Researcher: The landmark of this site is a serine, the one on which acyl carrier proteins typically carry their phosphopantetheine arm. Our target is an acyl carrier protein from Acidobacteriota, and the binder is an antibody Fv.

Target sequence: MTPTQETIRQTLAPMALAPLPDDEEVSLFEAGVLDSFGLLEAIARLETAFGVKVPDADLVPRRFETLGKIERYFESRRSVAAG

Starting antibody: VH: QVQLVQSGAEVKKPGSSVKVSCKASGGDANIPPVSWVRQAPGQGLEWMGWIDSFLDTTNYAQKFQGRVIITADESSNTAYMELNSLKSEDTAVYYCAKESAYYDGGTFVYLGRAFGIWGQGTMVTVSS VL: DIVLTQTPLSLPVSLGDQASISCRSSQSVLNSNGVSGIHWYLQKPGQSPKLLIYKTSNRFSGVPDRFSGSGSGTDFTLKISRVEAEDLGVYFCSQSYEGQPITFGAGTKLELK

How do they meet?

Modeller: Every structure and outcome here is a computer prediction about the interface, with nothing measured. That serine, target Ser36, hydrogen-bonds to heavy Asp52. The heavy loops also cover target Asp35, Phe37 and Glu41, while the light chain reaches target Ala18 and Pro19. Numbering is sequential along each chain, with no antibody scheme. Each round starts from the best design so far, the baseline.

Researcher: Heavy Thr57 rests against target Phe29. What does heavy p.Thr57Val do?

Modeller: It is predicted to strengthen binding and becomes the baseline. Valine keeps that contact, and light Ser32 now meets target Pro19. Trading a hydroxyl for a methyl probably suits the nonpolar ring.

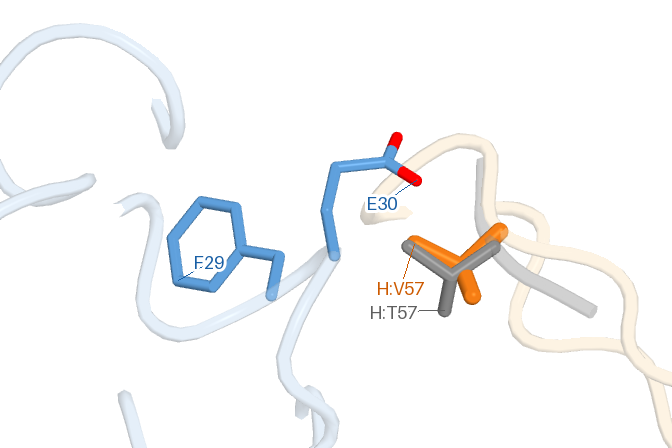
Heavy p.Thr57Val beside target Phe29 and Glu30, with the old side chain gray, the new one orange and the target blue. Here and below, any dashes link polar atoms that lie close in one sampled model; some don't hold up in repeat predictions, and the text doesn't count them.

Researcher: What about heavy p.Phe54Val/p.Lys98Gln/p.Arg113Met? The phenylalanine covers target Ser36, Leu40 and Pro61, the lysine grazes target Phe37, and the arginine meets target Leu17.

Modeller: The calculation disfavors the set. The antibody docks differently, with heavy Val54 on target Arg63 and Tyr73, and heavy Met113 on target Arg62. Losing the ring may loosen the original seating, but no swap is isolated.

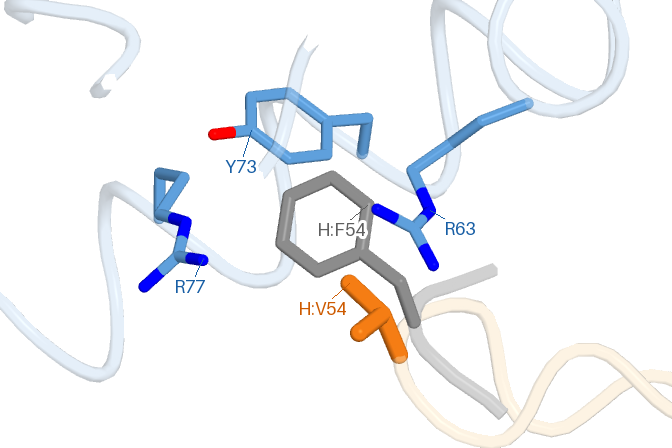
Heavy p.Phe54Val with target Arg63, Tyr73 and Arg77, the old binder overlaid on the new pose.

Researcher: Take heavy p.Asp28Glu/p.Arg113Tyr with light p.Ser32Tyr. The aspartate has no lasting contact, while the arginine and serine touch target Leu17 and Pro19 respectively.

Modeller: That design is expected to be a much weaker binder, and it has no reliable placement. Two added rings could crowd the interface, though that is conjecture.

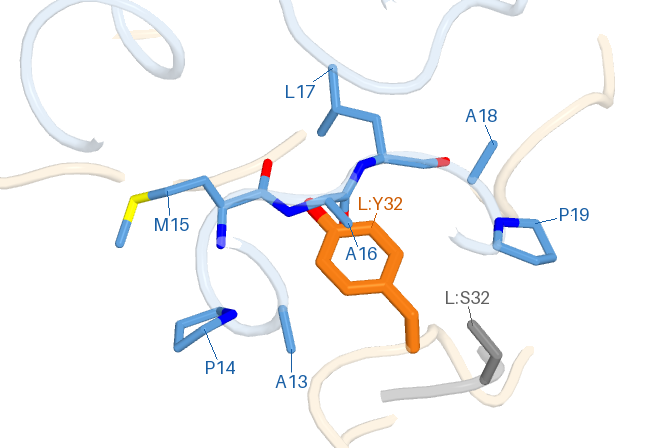
Light p.Ser32Tyr overlaid on the earlier pose, beside target Ala13 through Pro19.

Researcher: Heavy Asp56 only brushes target Glu30. How does heavy p.Asp56Gly fare?

Modeller: Predicted binding is about the same, so the baseline stays. Glycine makes no consistent contact, suggesting that this glancing encounter between acids matters little.

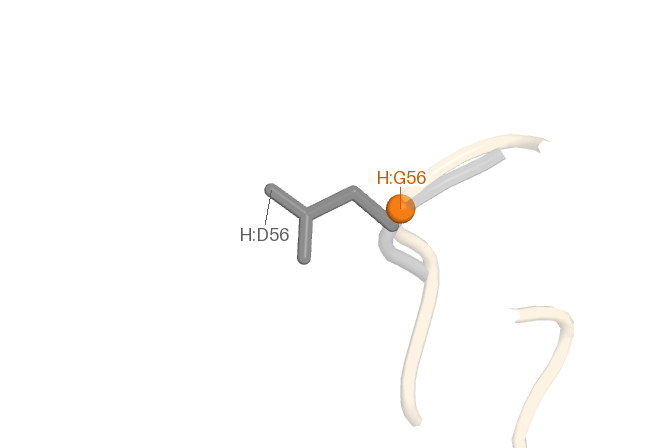
Heavy p.Asp56Gly, with no target residue near enough to draw.

Researcher: And heavy p.Asp28Gly/p.Leu55Phe/p.Tyr110Val? The aspartate has no regular partner, the leucine nestles among target Phe29, Asp35, Ser36 and Pro61, and the tyrosine lies against target Met15 and Leu17.

Modeller: Together they are predicted to impair binding severely, leaving the docking uncertain. Enlarging one packed side chain while shrinking another may spoil the fit.

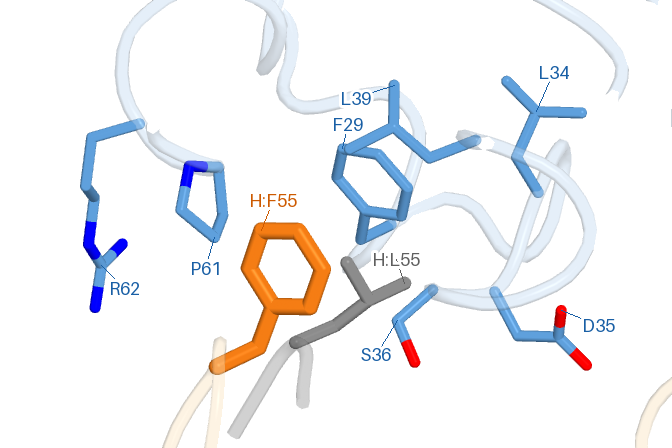
Heavy p.Leu55Phe among target Phe29, Asp35, Ser36 and Pro61.

Researcher: Light Glu98 leans on target Ala18 and Pro19. What follows from light p.Glu98Ile?

Modeller: It is predicted to bind far worse. Isoleucine keeps both contacts and adds target Leu17, while light Ser32 loses target Pro19. A branched, oily side chain might disturb the loop, but the contacts hardly explain so large a drop.

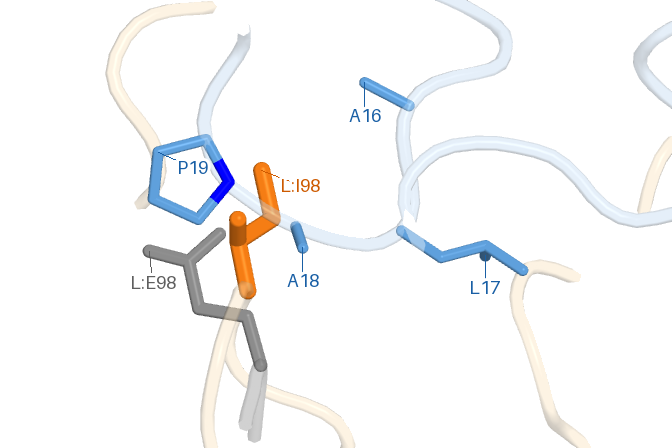
Light p.Glu98Ile beside target Ala16, Leu17, Ala18 and Pro19.

Researcher: What about light p.Ser32Ile, at the serine touching target Pro19?

Modeller: The calculation has no real preference, and serine stays. Isoleucine finds no steady partner, while light Asn33 gains a hydrogen bond to the backbone of target Ala13. Loss and gain may cancel.

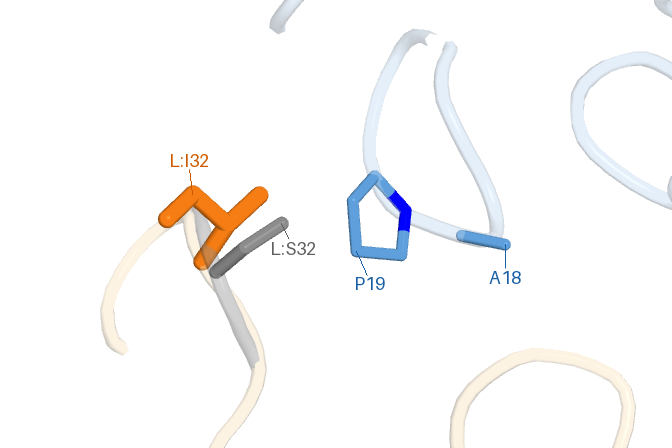
Light p.Ser32Ile near target Ala18 and Pro19.

Researcher: Suppose heavy p.Pro32Ser comes with light p.Glu98Ser. The proline sits against target Phe37, the glutamate against target Ala18 and Pro19.

Modeller: The pair is strongly disfavored by the calculation, and no dependable pose emerges. Proline restricts the backbone and may shape its loop for target Phe37, but this round cannot separate the swaps.

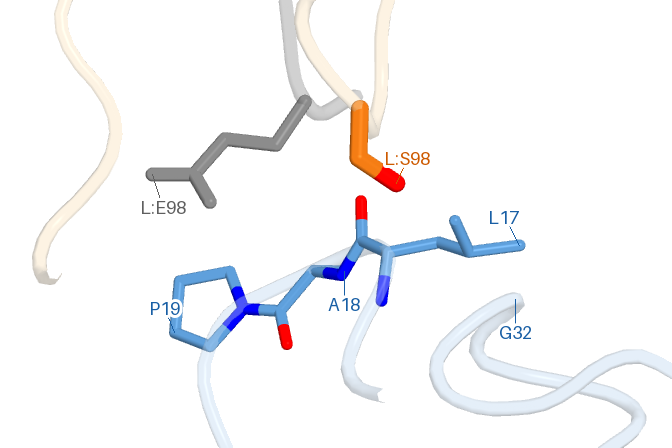
Light p.Glu98Ser overlaid on the earlier pose, with target Leu17, Ala18, Pro19 and Gly32.

Researcher: And light p.Glu98Ser/p.Pro101Arg? The glutamate has those same contacts, and this proline has no stable one.

Modeller: This pair is predicted to improve binding, and both swaps enter the baseline. The serine skims target Leu17, Ala18 and Ala31, and the arginine has no steady contact. Light Asn33 and light Gln100 gain hydrogen bonds to the target backbone, at Ala13 and Glu30 respectively, so the benefit may come from loops resettling. Serine is evidently acceptable in this company, which casts some suspicion on the previous round's heavy swap.

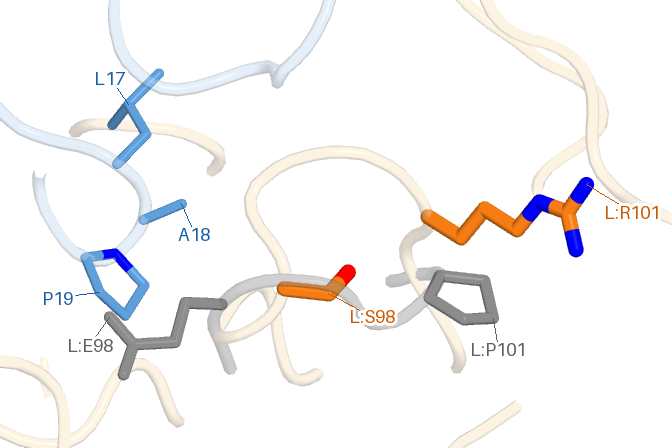
Light p.Glu98Ser/p.Pro101Arg with target Leu17, Ala18 and Pro19.

Researcher: Consider heavy p.Leu55Trp/p.Tyr110Lys with light p.Gly99Ile. The leucine contacts target Phe29, Asp35, Ser36 and Pro61. The tyrosine now spans target Met15, Leu17, Asp35 and Phe37, hydrogen-bonding to that aspartate. The glycine grazes target Leu17, Ala18 and Gly32.

Modeller: They are predicted to weaken binding greatly, with no trustworthy arrangement. Tryptophan may be too large, and lysine cannot reproduce a flat ring, but any of the three could be responsible.

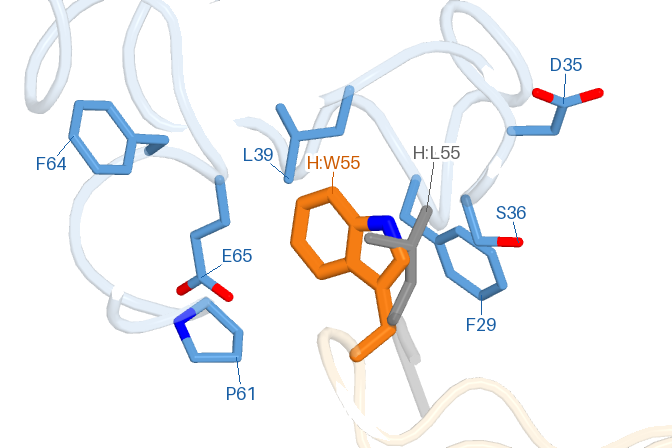
Heavy p.Leu55Trp among target Phe29, Asp35, Ser36, Pro61 and Phe64.

Researcher: What does light p.Gly99Arg do alone, at that glycine skirting target Leu17, Ala18 and Gly32?

Modeller: The result is expected to be a weaker binder. Arginine establishes no lasting contact, and a long, charged chain probably has little to gain beside these nonpolar residues.

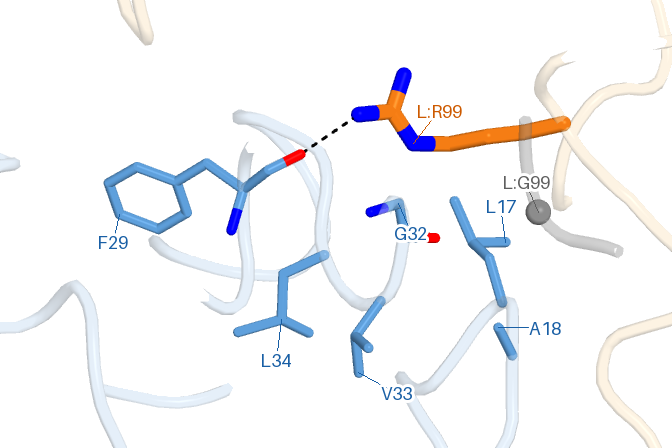
Light p.Gly99Arg near target Leu17, Ala18, Phe29 and Gly32.

Researcher: And light p.Gly99Leu, from the same glycine and its faint contacts?

Modeller: It too is predicted to bind worse, although leucine does settle against target Leu17 and Gly32. Since charged and oily replacements both lose ground, the loop may need glycine's small size or backbone freedom.

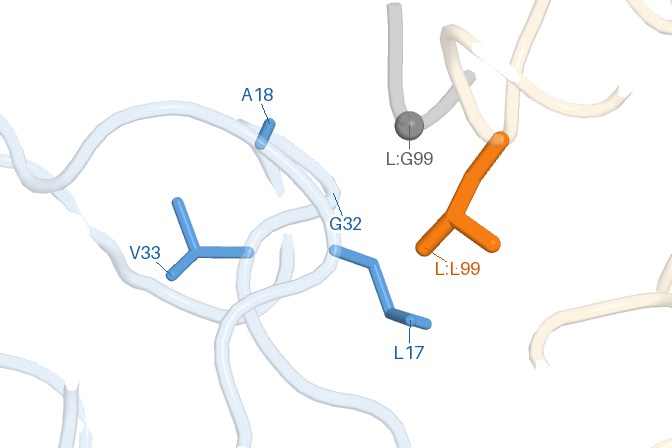
Light p.Gly99Leu with target Leu17, Ala18, Gly32 and Val33.

Researcher: How about heavy p.Asp52Tyr/p.Phe54Asn with light p.Tyr97Phe? The aspartate hydrogen-bonds to both side chain and backbone of target Ser36. The phenylalanine covers target Ser36, Leu40 and Pro61, and the light-chain tyrosine brushes target Leu17, Ala18 and Pro19.

Modeller: The calculation heavily disfavors this combination and cannot place it with confidence. Removing the compact carboxylate that holds target Ser36 is a plausible cause, though the other swaps may contribute.

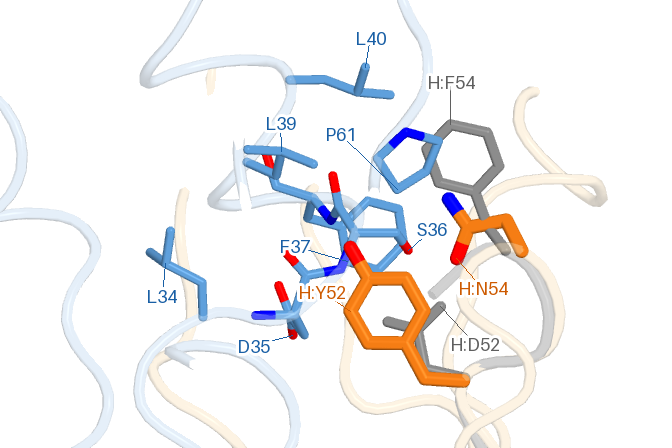
Heavy p.Asp52Tyr/p.Phe54Asn overlaid on the earlier pose, around target Asp35, Ser36, Phe37, Leu40 and Pro61.

Researcher: Heavy Phe108 lies against target Glu41. What happens with heavy p.Phe108Asn?

Modeller: Binding is predicted to weaken sharply. Asparagine scarcely reaches that glutamate, heavy Tyr103 loses its hydrogen bond to it, and heavy Ala101 leaves target Phe37. A new hydrogen bond from light Asn33 to the backbone of target Pro14 does not compensate. The ring probably braces its whole loop.

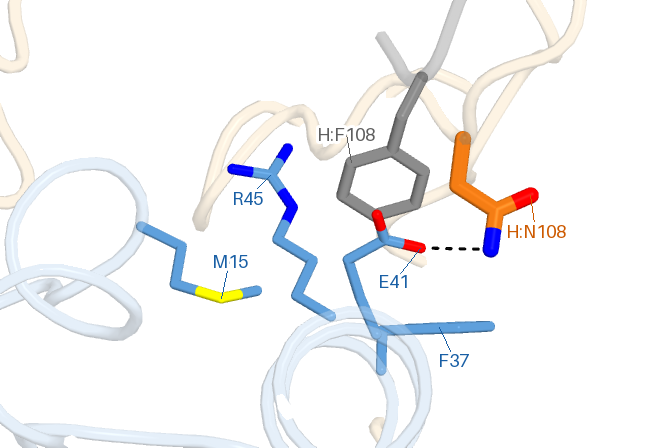
Heavy p.Phe108Asn with target Met15, Phe37, Glu41 and Arg45.

Researcher: And heavy p.Phe108Tyr, at that same ring on target Glu41?

Modeller: It is predicted to impair binding, though less than asparagine. Tyrosine holds no steady contact, and the bond from heavy Tyr103 to target Glu41 disappears again. Heavy Phe54 loses target Leu40 and heavy Tyr110 loses target Met15, while light Asn33 gains packing and a backbone hydrogen bond at target Pro14. The position seems to prefer a ring without a polar tip.

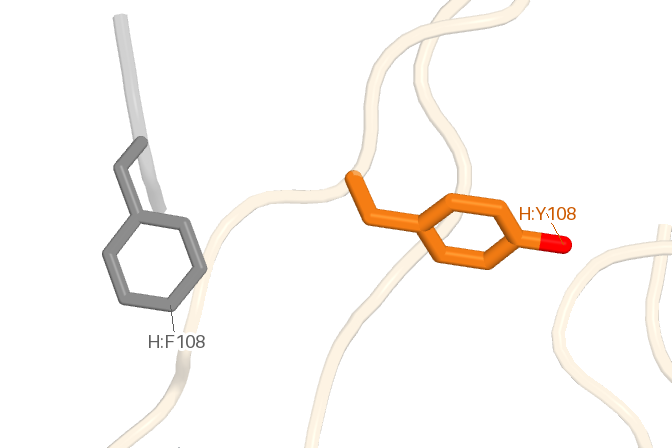
Heavy p.Phe108Tyr, the old binder overlaid on the new pose, with no target residue near enough to draw.

Researcher: Take heavy p.Leu55Tyr/p.Tyr110Arg with light p.Ser96Asp. The leucine still meets target Phe29, Asp35, Ser36 and Pro61. The tyrosine bonds to target Asp35 and touches target Met15, Leu17 and Phe37, while the serine skims target Leu17.

Modeller: A far weaker binder is expected, with its docking unresolved. Every round combining an aromatic at heavy 55 with loss of heavy Tyr110 behaves this way, so the two effects remain entangled.

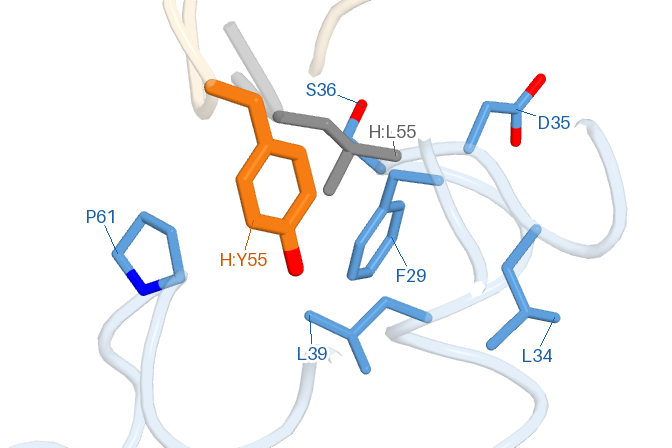
Heavy p.Leu55Tyr among target Phe29, Asp35, Ser36 and Pro61.

Researcher: Consider heavy p.Glu99Gly with light p.Ser96Val/p.Gln100Met. The glutamate sits near target Asp35, and the serine skims target Leu17. The glutamine hydrogen-bonds to the backbones of target Glu30 and Ala31, and rests on the latter.

Modeller: The calculation favors this set, which becomes the baseline. Heavy Gly99 grazes target Phe37, light Val96 has no persistent contact, and light Met100 lies on target Ala31 and Gly32 without those hydrogen bonds. Heavy Tyr103 adds packing against target Glu41. Relieving repulsion between two acids is a reasonable explanation, but no single swap can take the credit.

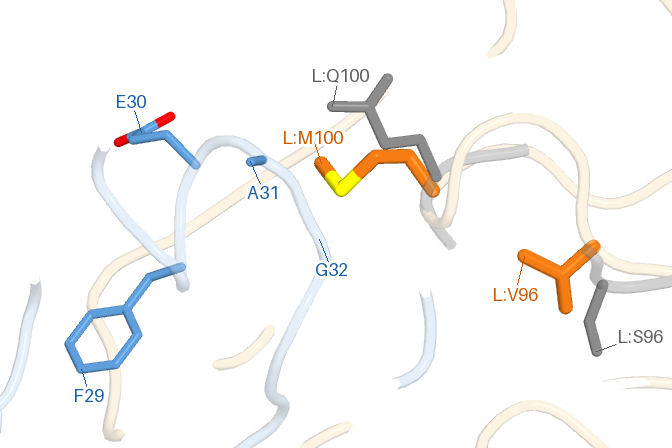
Light p.Ser96Val/p.Gln100Met with target Phe29, Glu30, Ala31 and Gly32.

Researcher: Heavy Tyr110 now covers target Met15, Leu17, Asp35, Phe37 and Gly38, still bonding to the aspartate. What does heavy p.Tyr110Ser do?

Modeller: It is predicted to bind worse, so tyrosine stays. Serine retains only target Phe37 and adds a backbone hydrogen bond with target Glu41. Heavy Tyr103 lets go of that glutamate, and heavy Phe108 trades target Met15 for Leu40. Light Leu30 and light Val35 pick up target Pro19 and Met15 respectively, but these scattered contacts apparently cannot replace one broad ring with a well-placed hydroxyl.

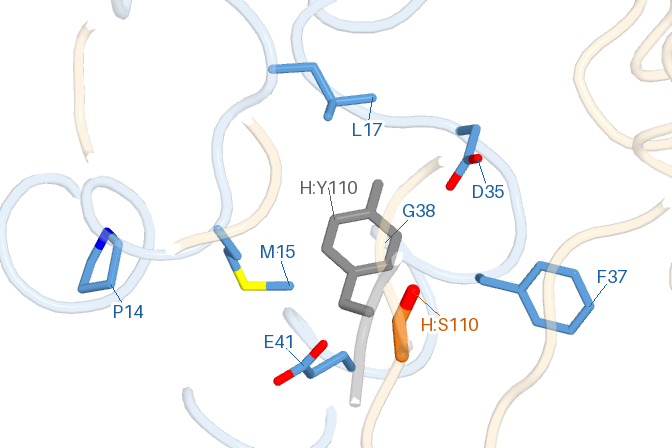
Heavy p.Tyr110Ser with target Met15, Leu17, Asp35, Phe37, Gly38 and Glu41.

Researcher: Which design comes out best overall?

Modeller: The one carrying heavy p.Thr57Val/p.Glu99Gly and light p.Ser96Val/p.Glu98Ser/p.Gln100Met/p.Pro101Arg. It is predicted to bind far better than the starting antibody, and its interface is modelled with confidence.

Its sequence: VH: QVQLVQSGAEVKKPGSSVKVSCKASGGDANIPPVSWVRQAPGQGLEWMGWIDSFLDVTNYAQKFQGRVIITADESSNTAYMELNSLKSEDTAVYYCAKGSAYYDGGTFVYLGRAFGIWGQGTMVTVSS VL: DIVLTQTPLSLPVSLGDQASISCRSSQSVLNSNGVSGIHWYLQKPGQSPKLLIYKTSNRFSGVPDRFSGSGSGTDFTLKISRVEAEDLGVYFCSQVYSGMRITFGAGTKLELK

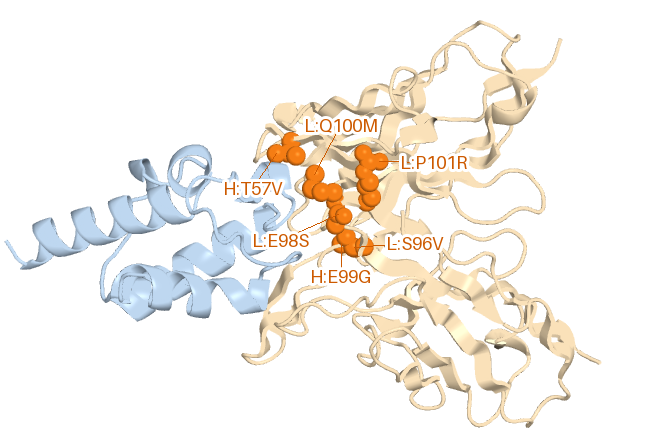
The whole final complex, with the target pale blue, the binder pale orange and side chains that differ from the start as orange spheres.

Researcher: So what does this target want from a binder?

Modeller: The predictions favor a heavy-chain grip around target Asp35, Ser36 and Phe37. Heavy Asp52 supplies a compact hydrogen-bond acceptor for the serine, flanked by nonpolar heavy Phe54 and Leu55, although evidence for those three comes only from combined swaps. Beside target Phe29, heavy 57 does better with valine than threonine. Single swaps also support a plain aromatic ring at heavy 108, probably positioning heavy Tyr103 at target Glu41, and tyrosine at heavy 110, covering nonpolar surface while bonding to target Asp35.

On the light chain, they favor glycine at 99, serine at 98 paired with arginine at 101, and methionine at 100 against target Ala31 and Gly32. That methionine comes together with valine at light 96 and removal of the acid at heavy 99, near target Asp35.

They argue against polar replacements at heavy 108, losing the ring at heavy 110, bulk at light 99 and isoleucine at light 98, and more tentatively against aromatics at heavy 55. Extra contacts alone are a poor guide, since a side chain can touch more of this target while predicted binding weakens.